The starting design was a 63-residue minibinder of three helices, modelled against an RNA 2',3'-cyclic phosphodiesterase from a Gammaproteobacteria bacterium.

Target: MAGTVTEFLLEPVLTDDSQTDAIKKRRLFFALWPSEKQRQIIDSAIEPCKASLAGKWISRDNLHVTLVFIGGFPEKDIPALQAAAANIRSPAIRLRFERIDFWARPKIMCLQADFFPSQLIELVRSLEKAATRFGFQPEKRSYQPHMTIARRARFFESIRLAQPVELQWSDFHLIESVSTPAGVQYKPLKQ

Starting binder: MTEKEFKRIWKEYKSLMLNDASYEEVEAFFEKYEKIYGPEELEYLADILETLFMEEAYQNGEI

Modelled complex:
């Protein structure tokens, strides 16, 4: 049952008519990817808040900060995308998350960083530019770094963390969003 | 479920969320489909619908 649903929802990524079977797409995005130690820090900071919140918690293995959402992307072009991204150096990026916010339309809880270095914006723009030759259209609105921690959330007033979460990265990853019988799993692609 | 069934459910879900559905309305939507598909398939369906909604909202500049 679960395998059948996965096959219907993902394997035949719908494109136009005659070339559907010849073009495989994979769902991709660029992200800052937490280490195991960073995931433990995030979990510890959130745990005291959970009793007062209602939602479906994101698997700790799926926690991330999105840089560029690409979406469906032709599998044959992935090596070229990786090569283009390999030319981009990430500076050290430090983010400080001090609160949990509710985002009403998607009904999610997220950690949001109010302040972030201009180098993060430059990284996002560089990654967007690298993707444009593959048909990517850059996002028009301002980039706001956040980390989704729960879905199907009930409304709540923003909560200040007793222990702010401060994380630092010096690299980024190309991530695949894979649907499995156990749910959506995010997996870094190997270079 | 079939691709045709999924597309119908996705259209229903997207309309619900774009019209700023309440928490209770969203939960009623999922309860309806839990009765049809059972709890395990519903969990999977919800994960996919939520992921697709976030993907489209990102591309449309809505979040």
């Amino acid at each position: 049952m679960a395998g059948t649903v996965t096959e219907f929802l993902l394997e035949p990524v719908l494109t136009d008519d005659s070339q559907t079977d010849a073009i495989k797409k994979r769902r991709l995005f660029f992200a800052l990817w937490p280490s195991e130690k960073q995931r433990q820090i995030i979990d510890s900071a959130i745990e005291p808040c959970k009793a007062s919140l209602a939602g479906k918690w994101i698997s700790r293995d799926n926690l991330h900060v999105t840089l560029v959402f690409i979406g469906g992307f032709p599998e044959k072009d992935i090596p070229a995308l990786q090569a283009a991204a390999a030319n981009i150096r990430s500076p050290a990026i430090r983010l400080r998350f001090e609160r949990i916010d509710f985002w009403a339309r998607p009904k999610i809880m997220c950690l949001q960083a109010d302040f972030f270095p201009s180098q993060l914006i430059e990284l996002v723009r560089s990654l967007e530019k690298a993707a444009t030759r593959f048909g990517f259209q850059p996002e028009k609105r301002s980039y706001q770094p956040h980390m989704t921690i729960a879905r199907r959330a009930r409304f709540f007033e923003s909560i200040r963390l007793a222990q702010p979460v401060e994380l630092q990265w010096s690299d980024f990853h190309l991530i695949e969003s894979v649907s499995t019988p156990a749910g959506v799993q995010y997996k870094p692609l190997k270079q | 479920m079939t691709e045709k069934e999924f597309k119908r459910i996705w259209k229903e879900y997207k309309s619900l969320m774009l019209n700023d559905a309440s928490y209770e309305e969203v939960e009623a939507f999922f309860e309806k489909y839990e009765k049809i598909y059972g709890p395990e398939e519903l969990e999977y369906l919800a994960d996919i619908l939520e992921t697709l909604f976030m993907e489209e909202a990102y591309q449309n500049g809505e979040i």

Binder helix 3 made most of the contacts, lying across target strands that carry Arg27, Phe69, Arg151 and Val184. Helix 2 faced the target loop from Arg152 to Arg154, and the end of helix 1 met the target stretch from Arg105 to Lys107.

All structures and outcomes were computed, with effects drawn from comparisons of predicted interfaces rather than from measurements. Each mutant was compared with the template, the best design up to that point.

## Mutant 1: Ile63Gln

Ile63Gln was predicted to make the binder less potent than the template. The binder's last residue had rested against target Trp103, and with glutamine there, no reliable pose emerged. A polar amide may be a poor partner for that aromatic surface.

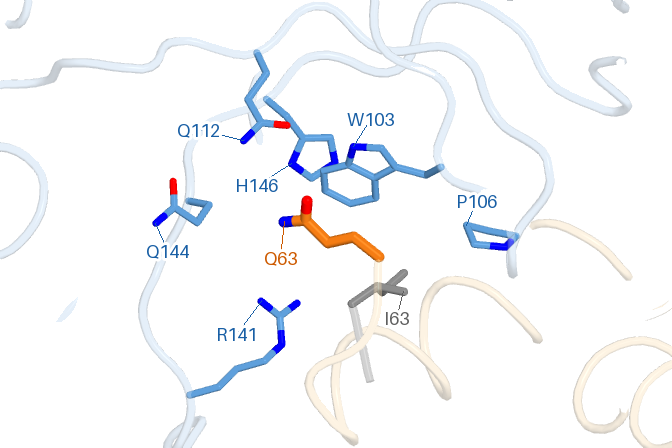
Ile63Gln laid onto the template's pose near target Trp103 and Pro106, with the old side chain gray, the new one orange and target residues blue. Each close-up shows one of several predicted models, with close polar atoms joined by dashes; the text goes by what most predictions agree on, which may be fewer bonds.

## Mutant 2: Gly61Trp

With Gly61Trp, the binder was expected to bind less tightly. The glycine, in the C-terminal loop, had grazed target Glu139 and Arg141, whereas tryptophan found no lasting partner. The pose shifted, and contacts with target Leu14, Arg152 and Val184 were lost, suggesting that the loop needed glycine's small size or flexibility.

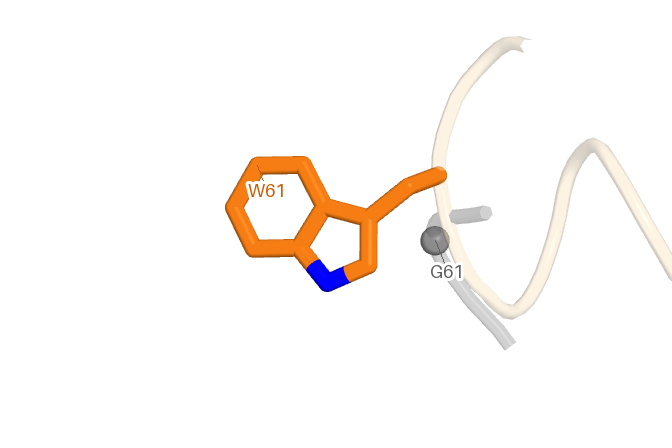
Gly61Trp, with the template laid onto the new pose and no target residue near enough to draw.

## Mutant 3: Glu27Asp

The predicted verdict on Glu27Asp was reduced binding. The helix 2 glutamate had formed a salt bridge with target Arg152, and the mutant could not be placed with confidence. Aspartate keeps the charge but is one carbon shorter, so reach may have mattered.

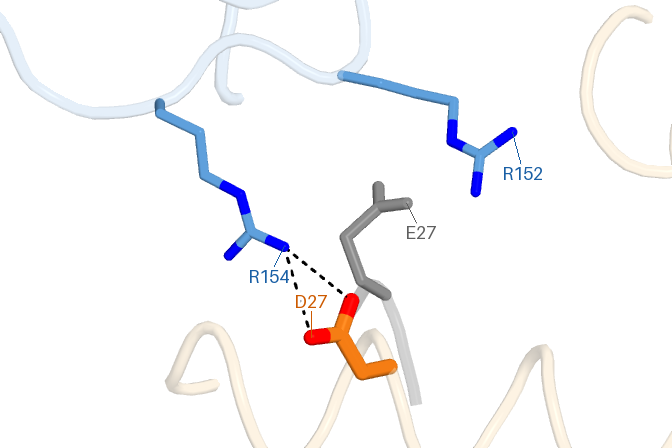
Glu27Asp beside target Arg152 and Arg154.

## Mutant 4: Lys7Glu

Lys7Glu came out equivalent to the template in predicted binding. The helix 1 lysine had no consistent target partner, and glutamate leaned on target Thr6. Charge seemed to matter little at this peripheral site.

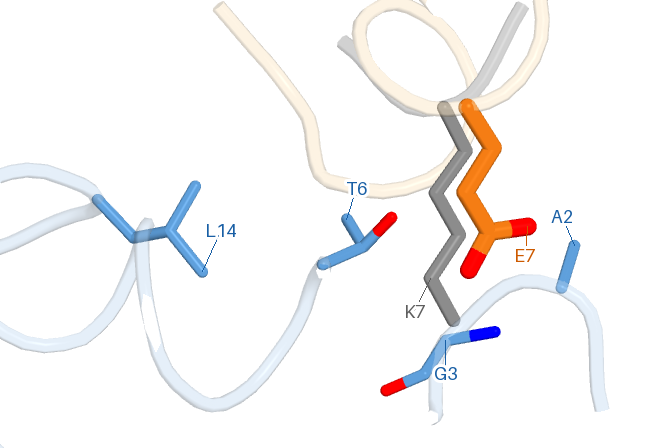
Lys7Glu near target Thr6 and Leu14.

## Mutant 5: Tyr44Ser and Glu50Asp

Tyr44Ser with Glu50Asp was expected to improve binding. In helix 3, the tyrosine had lain against target Thr180, while serine hydrogen-bonded to the backbone of target Pro181. The glutamate had touched target Arg151 and Arg152, while aspartate formed a salt bridge with Arg151.

Binder Ala46, Ile48 and Leu52 also gained contacts, so the smaller side chains may have let the helix settle closer. Neither mutation could be credited alone, and the pair became the template.

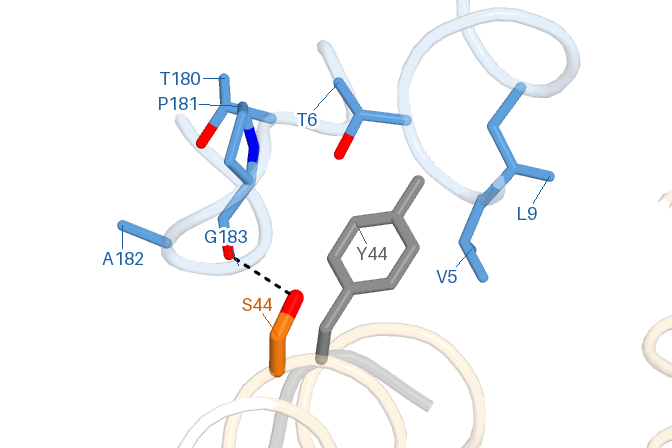
Tyr44Ser beside target Thr180, Pro181 and Ala182.

## Mutant 6: Asp20Ile

Asp20Ile left the binder about as potent as the template in the prediction. This loop residue exchanged its salt bridge with target Arg105 for simple packing. Binder Glu62 picked up a salt bridge to the same arginine, perhaps compensating. The template was kept.

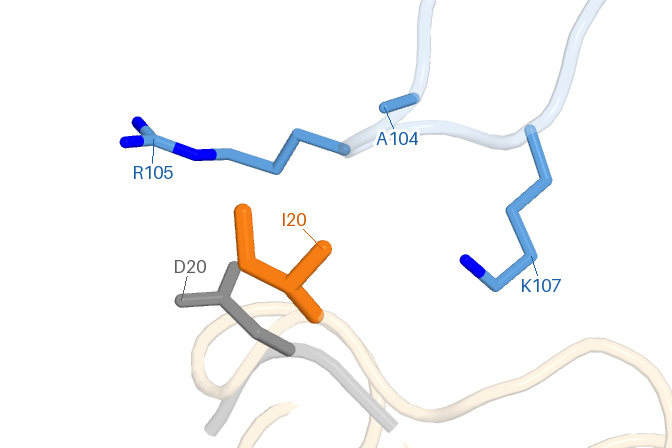
Asp20Ile beside target Arg105 and Lys107.

## Mutant 7: Tyr23Gly

With Tyr23Gly, the binder was expected to bind about as tightly. The helix 2 ring had covered target Ala153 and Arg154, and glycine held no contact. Binder Asp20 switched from target Arg105 to Lys107, and Asp50 gained a salt bridge with target Arg152, possibly offsetting the loss.

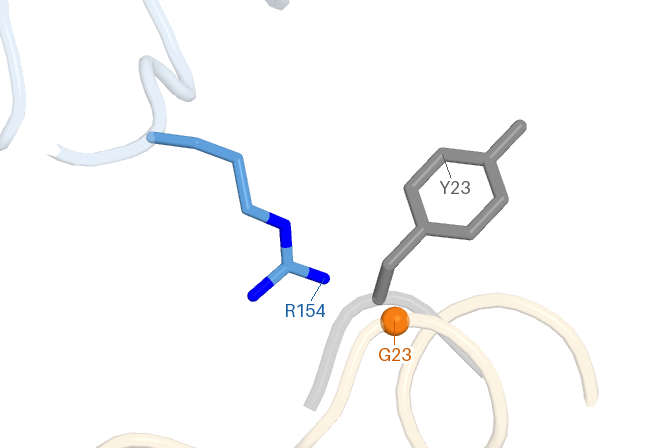
Tyr23Gly near target Arg154, with the template laid onto the new pose.

## Mutant 8: Glu55Lys

The computed verdict on Glu55Lys was essentially unchanged binding. The helix 3 glutamate had a salt bridge with target Arg27 and a hydrogen bond to target Ser177. Lysine lost both, but stayed against target Phe69 and hydrogen-bonded to the backbone of target Ile70. The shifted pose apparently accommodated the reversed charge.

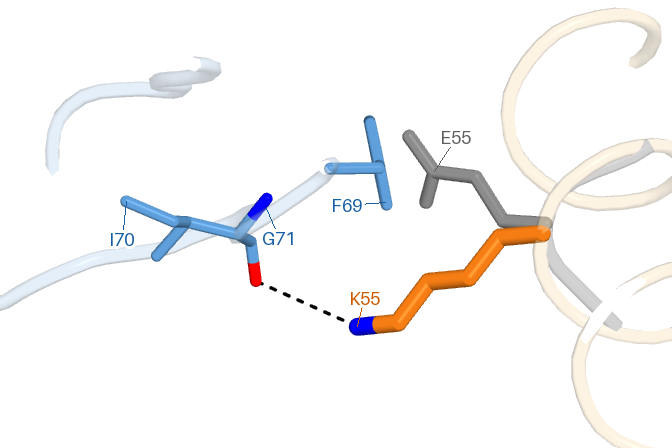
Glu55Lys near target Phe69, Ile70 and Gly71, with the template laid onto the new pose.

## Mutant 9: Phe30Trp

Against the template, Phe30Trp was modelled as weaker. Both rings packed from helix 2 onto target Arg152, and the mutant even added contacts with target Tyr186 and Pro106 elsewhere. The contacts did not explain the decline.

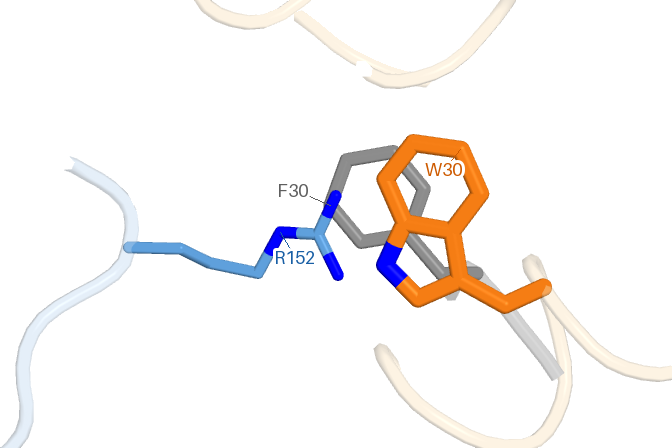
Phe30Trp beside target Arg152.

## Mutant 10: Glu55Val

Glu55Val was expected to weaken binding. Valine kept the contact with target Phe69 but none of glutamate's polar bonds. The pose shifted, and binder Ser44 lost its hydrogen bond to target Pro181. Since lysine had been tolerated, the missing salt bridge was an insufficient explanation. The site may prefer a long, polar side chain to a branched one less suited to helices.

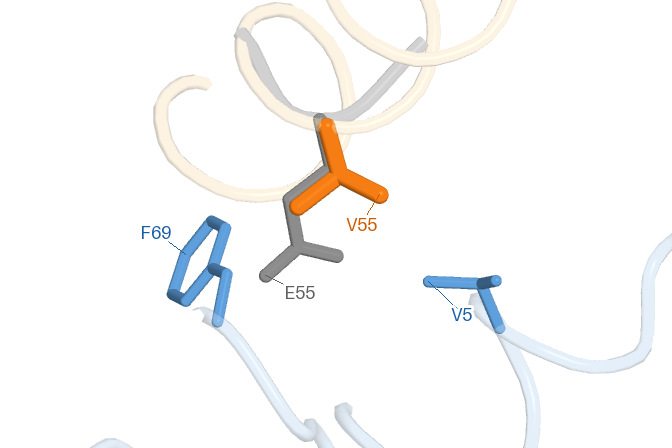
Glu55Val near target Val5 and Phe69, with the template laid onto the new pose.

## Mutant 11: Thr51Ser and Glu62Ile

Together, Thr51Ser and Glu62Ile left predicted potency about level. In helix 3, serine retained threonine's contact with target Val184 and added a hydrogen bond to target Arg27. In the tail, glutamate had only brushed target Arg141, while isoleucine lay against target Arg105. Lost hydrogen bonds to target Ser177 and His146 may have cancelled these gains.

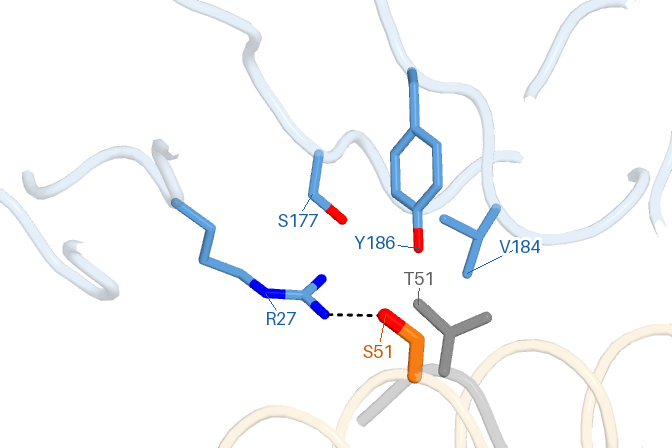
Thr51Ser among target Arg27, Ser177, Val184 and Tyr186.

## Mutant 12: Glu3Lys and Thr51Val

With Glu3Lys and Thr51Val, the binder was expected to bind roughly as tightly as before. Position 3, in helix 1, traded packing on target Phe8 for a salt bridge with target Glu11. Valine, similar in shape to threonine, stayed on target Val184, suggesting that the hydroxyl was dispensable in this pairing.

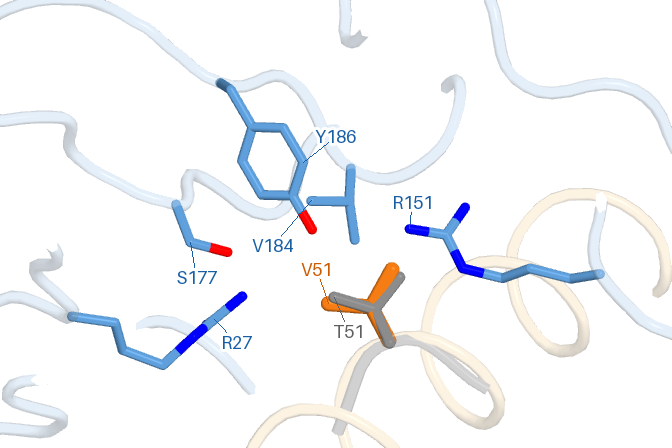
Thr51Val among target Arg27, Arg151, Val184 and Tyr186.

## Mutant 13: Tyr23Asn

The predicted verdict on Tyr23Asn was little change in binding. Asparagine still touched target Arg154 but no longer Ala153, and the salt bridges of binder Asp20 and Asp50 rearranged as they had with glycine. Both mutants suggested that the ring was optional.

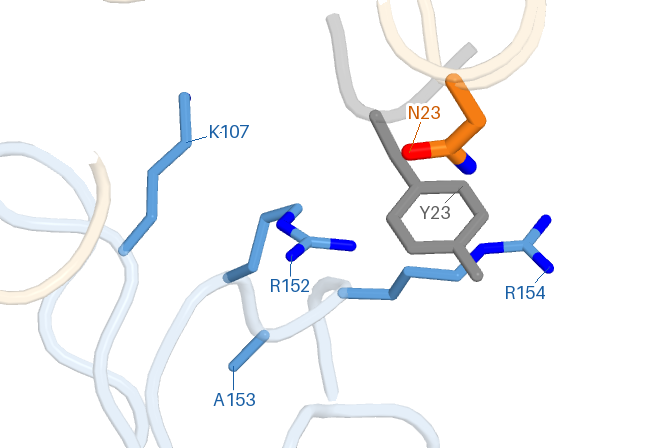
Tyr23Asn near target Lys107, Arg152, Ala153 and Arg154.

## Mutant 14: Lys7Ser

Lys7Ser and the template were computed to be about equivalent. In this template the lysine skimmed target Val13 and Asp16, and serine made no stable contact. As with glutamate, the position appeared to contribute little.

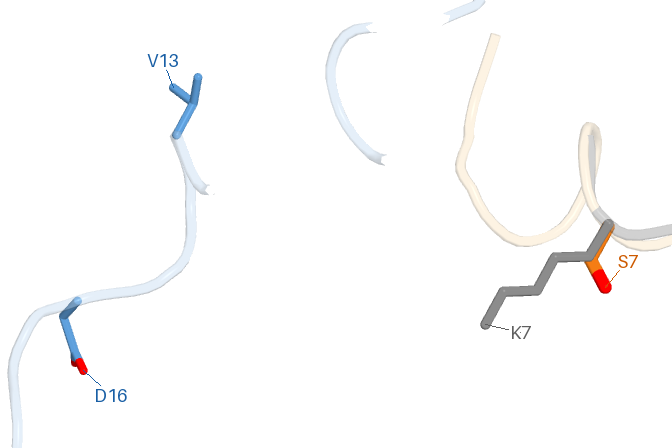
Lys7Ser near target Val13 and Asp16.

## Mutant 15: Met1Leu

Met1Leu was expected to leave binding much as it was. The binder's first residue went from lightly touching target Thr4 and Val5 to packing against target Met1 and Val5. Binder Ala46 and Leu52 lost contacts, perhaps balancing this hydrophobic gain. The template remained mutant 5.

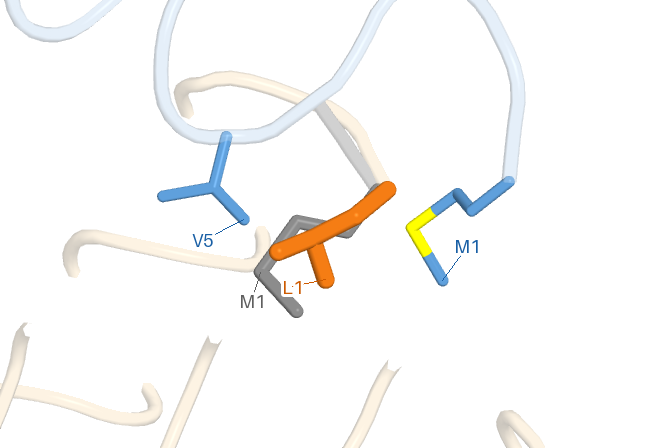
Binder Met1Leu beside target Met1 and Val5.

## Mutant 16: Asp47Gln

Asp47Gln was predicted to make the binder more potent than the template. Glutamine in helix 3 kept the contact with target Gly183 and the hydrogen bond to the target Val184 backbone, but gave up aspartate's salt bridge with target Arg151.

Binder Glu43 took over that bridge, leaving target Lys56, and binder Tyr58 gained a hydrogen bond to target Thr66. With binder Asp50 already on Arg151, a neutral amide may have eased crowding among the acids. This mutant became the template.

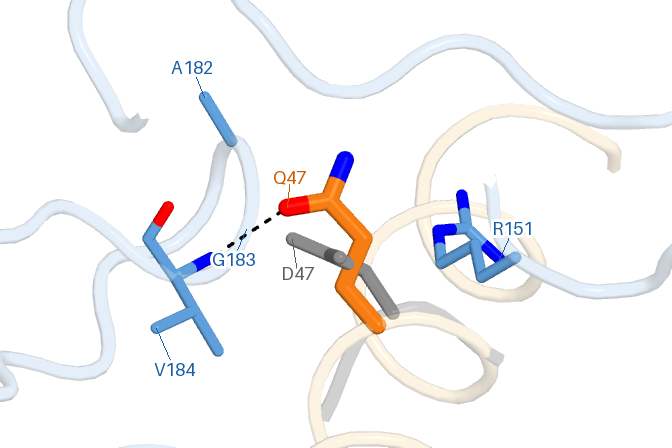
Asp47Gln beside target Arg151, Gly183 and Val184.

## Mutant 17: Ala57Leu

With Ala57Leu, the binder was expected to bind more tightly. The helix 3 alanine had no regular target contact, whereas leucine reached target Arg105 and Pro106, and binder Phe53 let go of Arg105. Leucine probably covered the proline ring and the arginine's nonpolar stem better. The mutation joined the template.

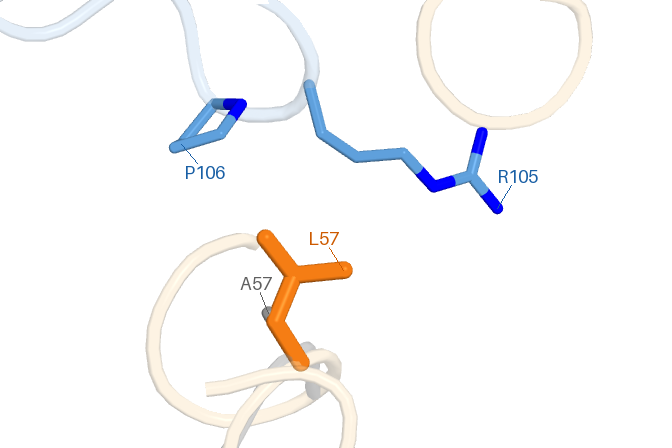
Ala57Leu beside target Arg105 and Pro106.

## Mutant 18: Met17Ile and Glu43Asp

The predicted verdict on Met17Ile with Glu43Asp was sharply reduced binding. In helix 1, methionine had spanned target Pro106 and Lys107, while isoleucine reached only Lys107. In helix 3, the salt bridge with target Arg151 dwindled to faint contact with Arg151 and Ala182. Both replacements have less reach, but their effects could not be separated, and neither was kept.

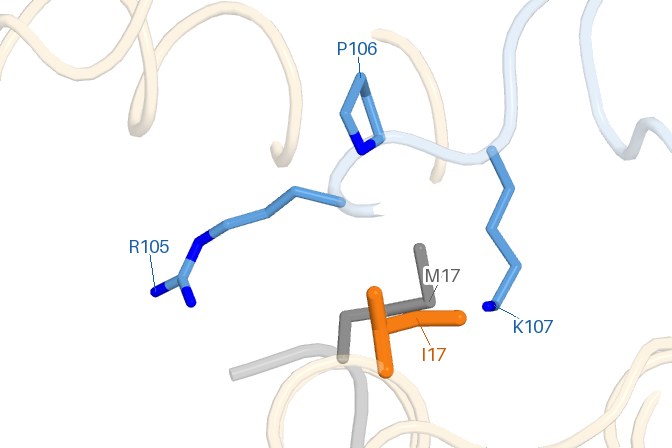
Met17Ile near target Arg105, Pro106 and Lys107.

## What the predictions favored

The best design was mutant 17, carrying Tyr44Ser, Asp47Gln, Glu50Asp and Ala57Leu, all in helix 3. Its modelled interface was confident, and its predicted binding was far better than the starting design's.

Final binder: MTEKEFKRIWKEYKSLMLNDASYEEVEAFFEKYEKIYGPEELESLAQILDTLFMEELYQNGEI

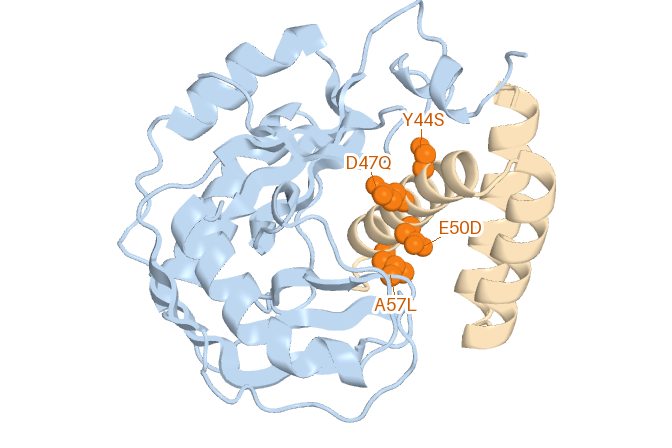
The final complex, with the target pale blue, the binder pale orange and side chains that differ from the start as orange spheres.

The predictions favored acids placed to reach the target's arginines: binder Glu27 for Arg152, and Glu43 and Asp50 for Arg151. Along the target backbone from Thr180 to Val184, they favored neutral hydrogen bonders, namely Gln47 and Ser44, the latter tested only alongside Asp50. Hydrophobic side chains suited the target patch around Trp103 and Pro106, which was covered by binder Met17, Phe53, Met54, Leu57 and Ile63. Binder position 55, beside target Phe69, accepted a long polar residue of either charge, while positions 7 and 23 tolerated varied replacements.

The predictions argued against shortening binder Glu27, or Met17 and Glu43 together. They also disfavored tryptophan at 30 or 61, valine at 55 and glutamine at 63.